# Shaping a minibinder against a four-helix bundle

Target, a four-helix bundle protein from unclassified Candidatus Saccharibacteria: MNISQIKAQKLEDRMMVFAVSCIDLARNTSKTAENKVILNQLVRAASSVGANYTEANNAISKLDFRNKLYIAKKEAEESRYWLRLLGMSNPEVETAELVNESTELLLILQKSVSTLKNGN

Starting binder, 93 residues: MSAVRRILRLLHKLYRLSARAEFIAEETGAGADMAGEQRATMKEAKKTLRQLIKTIKTGGLSPQQTRNFRQKKVNLVEVFALYDPDLEKFRNR

Folding the sequences together gives this model.
Amino acid sequence: MNISQIKAQKLEDRMMVFAVSCIDLARNTSKTAENKVILNQLVRAASSVGANYTEANNAISKLDFRNKLYIAKKEAEESRYWLRLLGMSNPEVETAELVNESTELLLILQKSVSTLKNGN
Amino acid sequence: MSAVRRILRLLHKLYRLSARAEFIAEETGAGADMAGEQRATMKEAKKTLRQLIKTIKTGGLSPQQTRNFRQKKVNLVEVFALYDPDLEKFRNR
Repeated sequence: MNISQIKAQKLEDRMMVFAVSCIDLARNTSKTAENKVILNQLVRAASSVGANYTEANNAISKLDFRNKLYIAKKEAEESRYWLRLLGMSNPEVETAELVNESTELLLILQKSVSTLKNGN
Repeated sequence: MSAVRRILRLLHKLYRLSARAEFIAEETGAGADMAGEQRATMKEAKKTLRQLIKTIKTGGLSPQQTRNFRQKKVNLVEVFALYDPDLEKFRNR
């Protein structure tokens, strides 16, 4: 693999580890009715970050790549929202590390989207 | 803490260290003198890799979990080796 492929694979893996970490958090959170809603949304959003990023890396065109990357960014934003809501409504649930990770993924994706301005 | 959760935390740390190594390399290419920071980053990466390798071996994981976590470790080693070839020693450990 070339350097670009090595870095892309590392980021894909990082996003997979983020999703697995959110699933692990969900497994260890009490299943009140309201928590079931929050956790379902968190797991959907968190798993979608890596899924869309992987699709971006297999994109046929620069436009398709940029669109998939933007979706991955939005899913990272949404994951952060659900993690914050979970932590605010469940003081015993430790969310700080995953809030930080979702913020880092969001910033990485935001930088990548901004670099691709003008559709090139 | 379960072995899986500890592995996930070690992987998160390694991803952050790899991003720091890349940032430092970019700044060095732009003229900054950050050699000390890069050495410190690689020292911490080696320490964390040793912890990760031990936890995967001793964690009572399924064969599928072991393969998956080892592959992620290998992919991280490939990134670190771009900045410090000594990290290649962790590829097959």

The site is helical. Target residues I3, I6, V17, V20 and L98 offer nonpolar surface, K7, K10 and R14 carry positive charge, and D13, D24, E97 and E101 carry negative charge. The binder meets them with its helices 1 and 3.

Nothing here is measured: structures and binding effects alike are computational predictions. Each mutant is made from the current lead, the best design so far, and compared with it. Mutations always name binder residues.

## 1. L82F

Binder L82, on helix 3, rests against target I3. Is L82F likely to make the binder stickier?

Prediction: No, likely far less sticky. F82 still touches I3, and salt bridges appear elsewhere, so the contacts do not explain the loss. The rigid ring may fit less well than leucine.

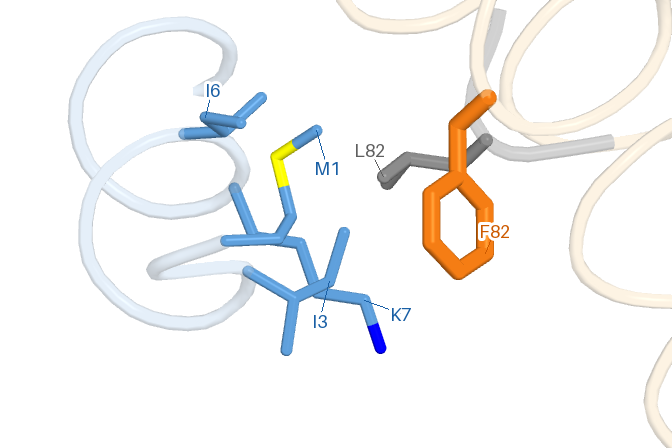
L82F near target I3, I6 and K7, with the old side chain gray, the new one orange and target residues blue. These views use one predicted model apiece and draw its polar contacts as dashes; a bond that most other predictions lack is treated as absent in the text.

## 2. K72L

Binder K72, on helix 3, lies against target D13, M16 and V17. Does K72L leave the target held more firmly?

Prediction: Yes, far more firmly, and this mutant becomes the lead. L72 touches only D13, so added contact is not the reason. Perhaps leucine is easier to bury than a charged lysine, or steadies the helix.

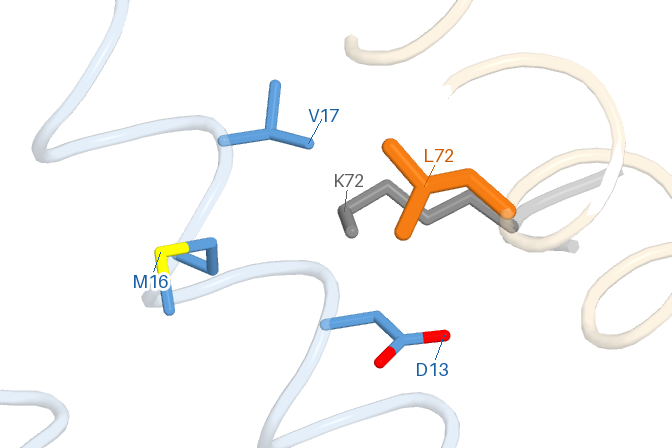
K72L near target D13, M16 and V17.

## 3. L82D

Return to binder L82 and its contact with target I3. What is the expected effect of L82D on binding?

Prediction: Negative, and strongly so. D82 makes no lasting contact, although binder E78 now meets target I6. A short, charged side chain is probably a poor partner for isoleucine.

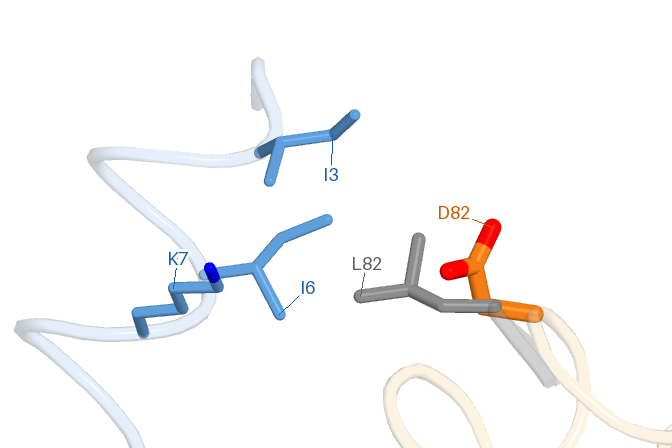
L82D near target I3, I6 and K7.

## 4. L76Q

Binder L76, on helix 3, only grazes target K10. Is a colleague right to expect weaker binding from L76Q?

Prediction: Yes, much weaker. The mutant has no reliably modelled position on the target, so its contacts cannot be read. Leucine may support the binder's own helix packing in a way polar glutamine cannot.

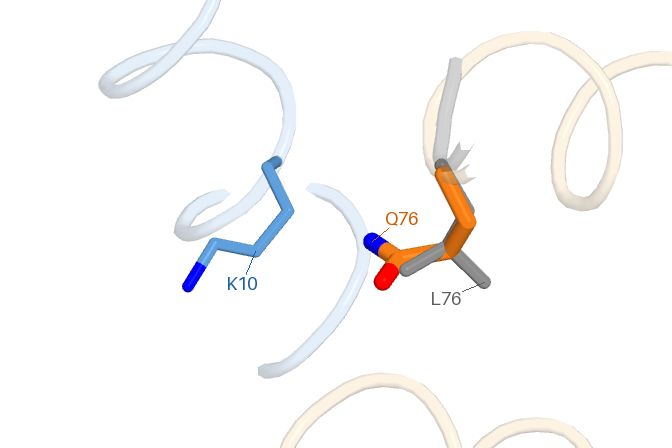
L76Q near target K10, with the mutant laid onto the earlier design's pose.

## 5. H12R

Binder H12, on helix 1, touches target V17 and E101 and hydrogen-bonds to S21. Is H12R likely to make the binder stickier?

Prediction: Yes, likely stickier, and the lead now carries K72L and H12R. R12 keeps the bond to S21, forms a salt bridge with E97 and lies against L98. Its longer reach plausibly helps.

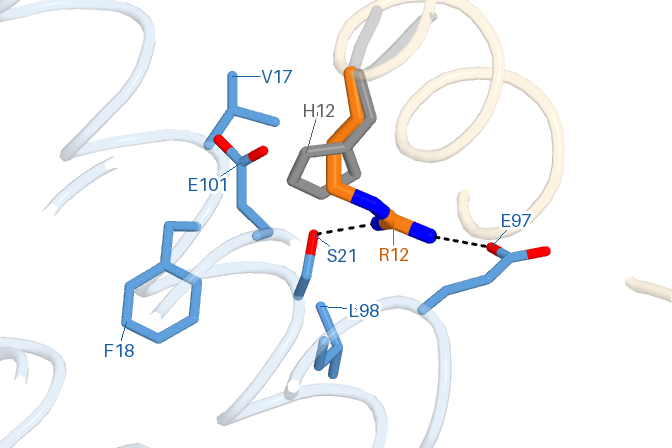
H12R near target V17, S21, E97, L98 and E101.

## 6. R16W

Binder R16, on helix 1, leans on target E104. Does R16W give a firmer hold than the current lead?

Prediction: No, about as firm, so R16 stays. Tryptophan leans on E104 too, suggesting that a positive charge is not needed here.

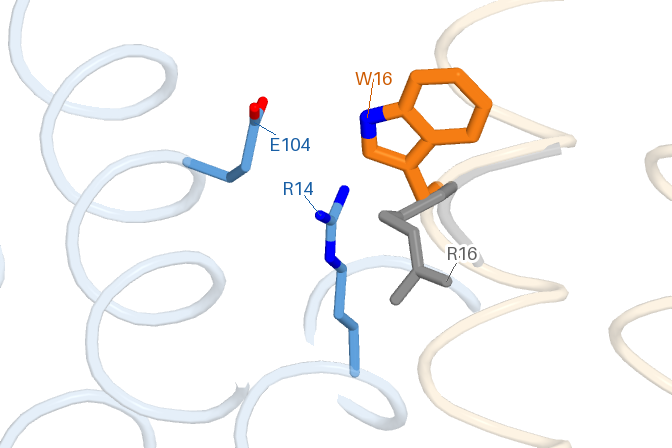
R16W near target R14 and E104.

## 7. R12Y

Binder R12 engages target S21, E97 and L98. What effect should we expect from R12Y?

Prediction: Neutral, and R12 stays. Tyrosine gives up the salt bridge but still hydrogen-bonds to S21, and it lies against V17, L98 and E101. Broader packing may make up for the lost charge pair.

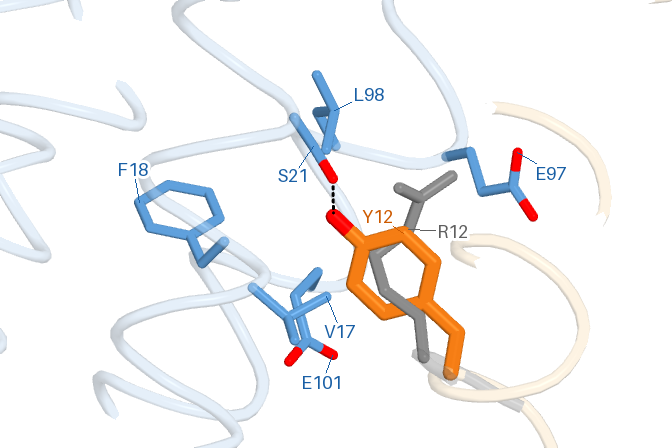
R12Y near target V17, S21, E97, L98 and E101.

## 8. L82N

Binder L82 still sits against target I3. A colleague expects L82N to bind more poorly than the current lead; do you agree?

Prediction: Your colleague is right, by a wide margin. N82 hardly reaches I3, and a new salt bridge from binder E22 to target K10 does not compensate. With phenylalanine and aspartate also faring badly, the position seems to need both leucine's shape and its nonpolar character.

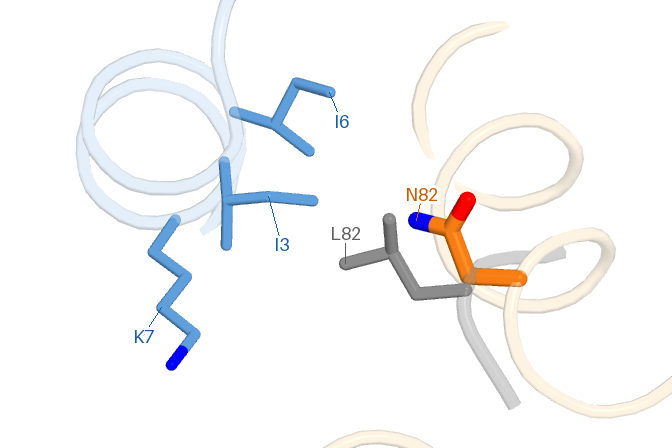
L82N near target I3, I6 and K7.

## 9. V79A

Binder V79, on helix 3, meets target K10. Is V79A likely to make the binder stickier?

Prediction: No, likely unchanged, and V79 stays. Alanine still meets K10, while binder S18 and E22 add contacts with that lysine and L82 reaches target I6. These adjustments may offset the smaller side chain.

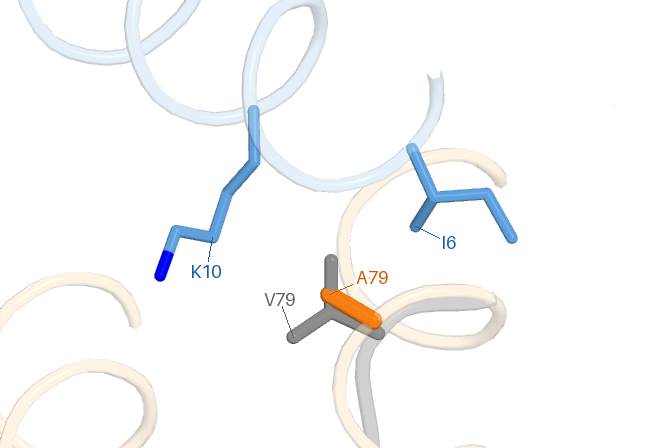
V79A near target I6 and K10.

## 10. A19D

Binder A19, on helix 1, just brushes target K10 and R14. Would A19D hold the target more firmly?

Prediction: Yes, more firmly, and A19D joins the lead. D19 forms salt bridges with both K10 and R14, probably supplying a countercharge that alanine could not. Elsewhere, binder L82 gains contact with target I6, and binder R16 leaves target E104.

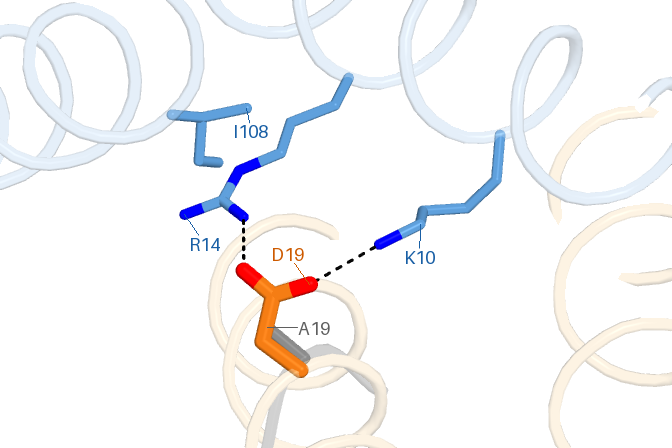
A19D near target K10, R14 and I108.

## 11. L11F

Binder L11, on helix 1, rests on target V17. How is L11F expected to affect binding?

Prediction: Neutral, so L11 stays. F11 rests on the same valine, and binder N75 picks up target Q9. Either nonpolar side chain seems to cover V17 adequately.

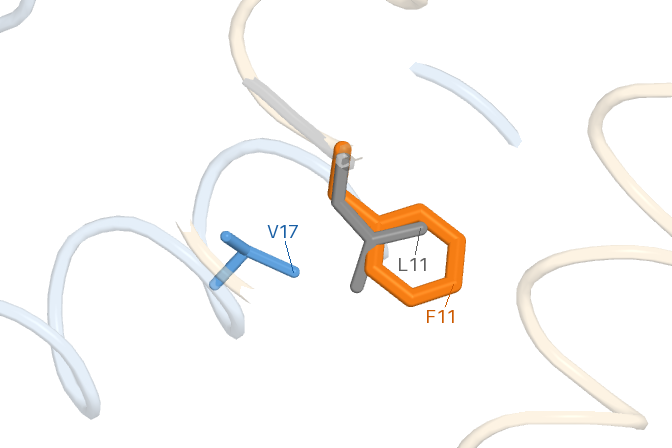
L11F near target V17.

## 12. Y83W

Binder Y83, on helix 3, scarcely touches target K7. Is my colleague correct to predict poorer binding for Y83W?

Prediction: No, binding is comparable, and Y83 stays. W83 makes no consistent contact, so the position probably contributes little directly.

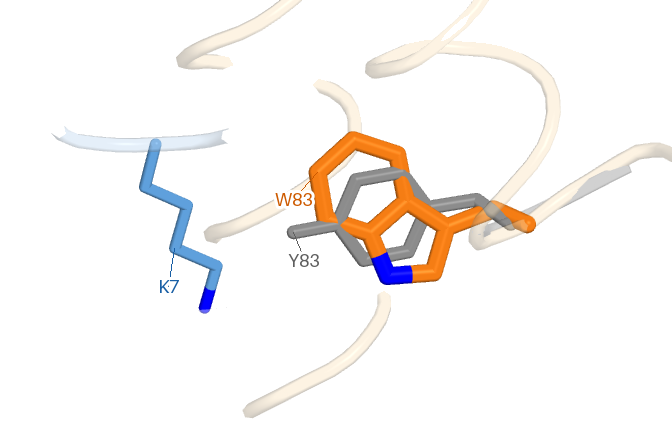
Y83W near target K7.

## 13. N75L

Binder N75, on helix 3, hydrogen-bonds to target D13. Is N75L likely to make the binder stickier?

Prediction: No, likely much the same, and N75 stays. Leucine cannot make that bond and instead lies against Q9 and K10. The trade of a polar contact for packing appears roughly even.

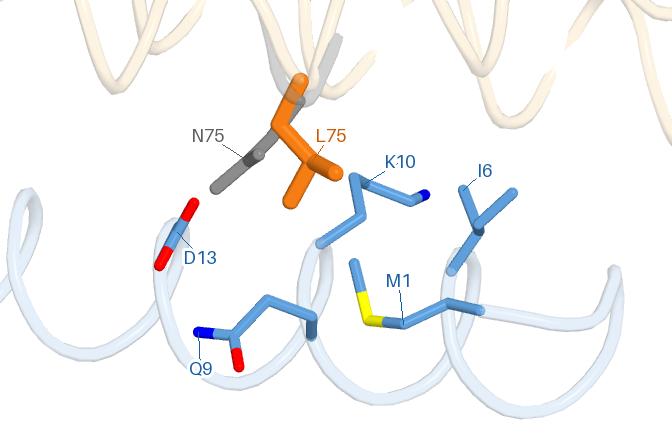
N75L near target I6, Q9, K10 and D13.

## 14. R12M

In the current lead, binder R12 bonds with target S21 and E97 and touches L98 and E101. Does R12M give a firmer grip?

Prediction: No, about as firm, so R12 stays. Methionine loses the hydrogen bond and salt bridge, yet lies along E97, L98 and E101. Arginine, tyrosine and methionine all reach L98, which histidine does not, so reach may matter more than charge.

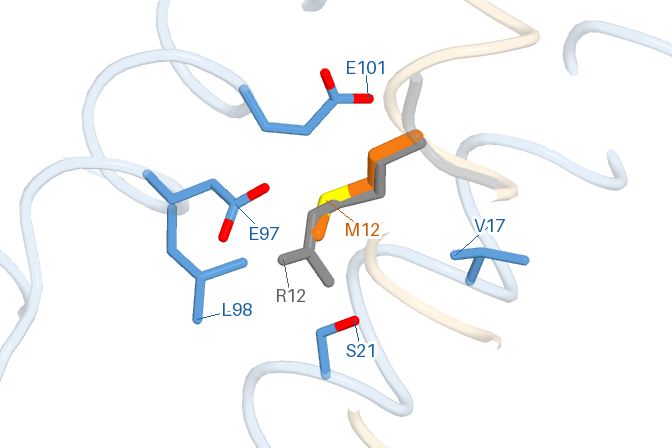
R12M near target V17, S21, E97, L98 and E101.

## 15. V79A

With D19 in the lead, binder V79 touches target I6 as well as K10. What is the expected effect of V79A in this setting?

Prediction: Neutral again, and V79 stays. Alanine keeps K10 but loses I6, while binder N75 and L76 gain contacts with target Q9 and K10, respectively. Valine's extra bulk seems dispensable.

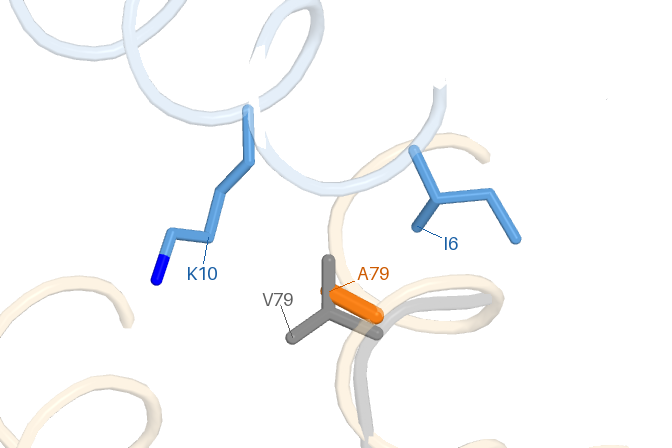
V79A near target I6 and K10.

## 16. L87A

Binder L87, on helix 4, has no persistent contact with the target. A colleague expects L87A to weaken binding; what is your view?

Prediction: Binding is comparable, and L87 stays. Alanine makes no lasting contact either, and the binder apparently tolerates the smaller side chain.

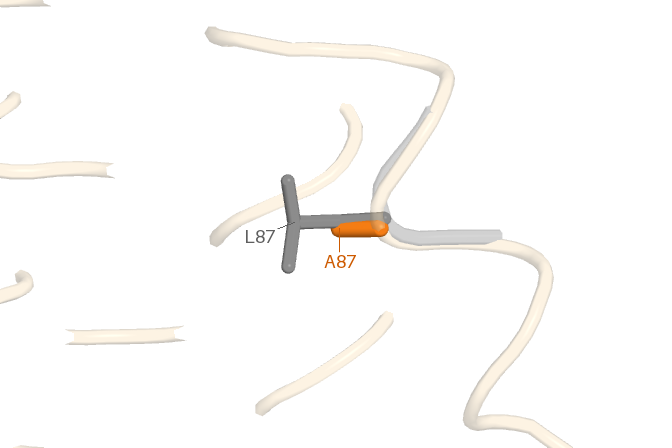
L87A, with no target residue close enough to be drawn.

## 17. R5K

Binder R5, on helix 1, forms a salt bridge with target D24 and a hydrogen bond with N28. Is R5K likely to make the binder stickier?

Prediction: No, likely unchanged, and R5 stays. K5 only skims D24, with neither bond retained. These links at the end of the site may be worth little, or the remaining positive charge may suffice.

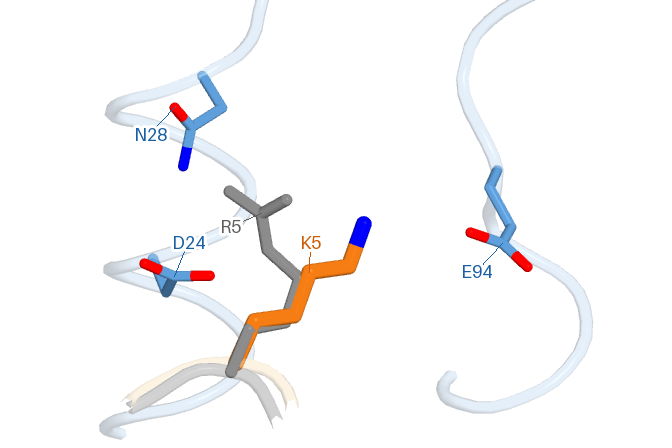
R5K near target D24, N28 and E94.

## 18. E22P

Binder E22, on helix 1, forms a salt bridge with target K7. Does E22P leave the target more firmly bound?

Prediction: No, less firmly, so E22 stays. P22 has no stable contact with the target. Proline removes the charge and also tends to disrupt helices, and either could account for the decline.

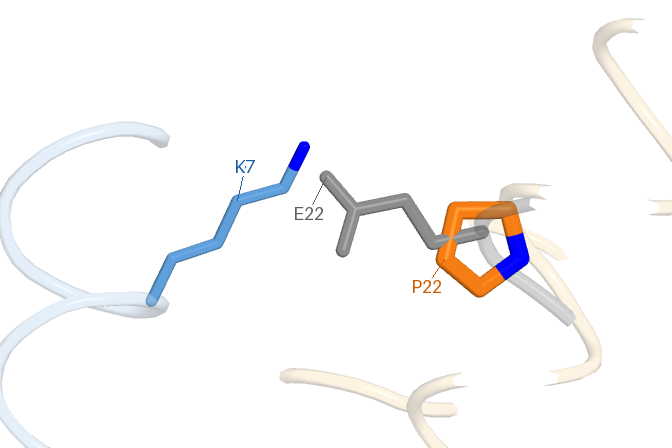
E22P near target K7.

## What this target wants

The best design carries K72L, H12R and A19D, and is predicted to bind far better than the start, with a confidently modelled interface.

Final binder: MSAVRRILRLLRKLYRLSDRAEFIAEETGAGADMAGEQRATMKEAKKTLRQLIKTIKTGGLSPQQTRNFRQLKVNLVEVFALYDPDLEKFRNR

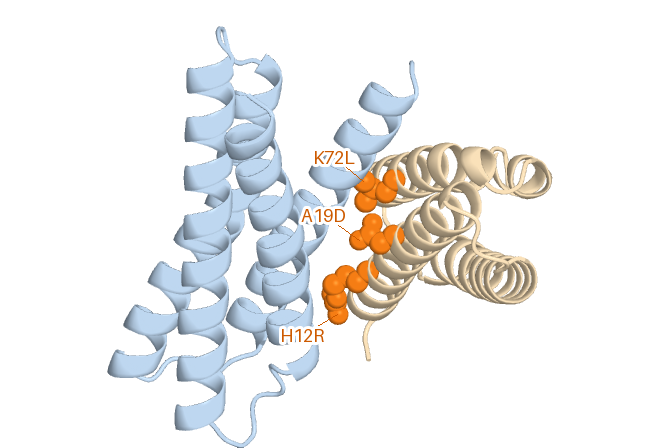
The final complex, target pale blue and binder pale orange, with side chains that differ from the start as orange spheres.

On helix 1, the predictions favor acidic residues facing the target's basic patch: D19 for K10 and R14, and E22 for K7. Position 12 suits a long side chain that reaches target L98, whether arginine, tyrosine or methionine. Binder L8 and L11 cover target V20 and V17, and Y15 spans target K10, D13, R14 and V17, although L8 and Y15 are untested by mutation.

On helix 3, they favor leucine at 72 beside target D13, at 82 against target I3 and I6, and at 76 despite its faint contact. Binder positions 5, 11, 16, 75, 79, 83 and 87 tolerate the replacements tried, without clear gain.

The predictions argue against phenylalanine, aspartate or asparagine at 82, glutamine at 76 and proline at 22, and against returning lysine to 72, histidine to 12 or alanine to 19.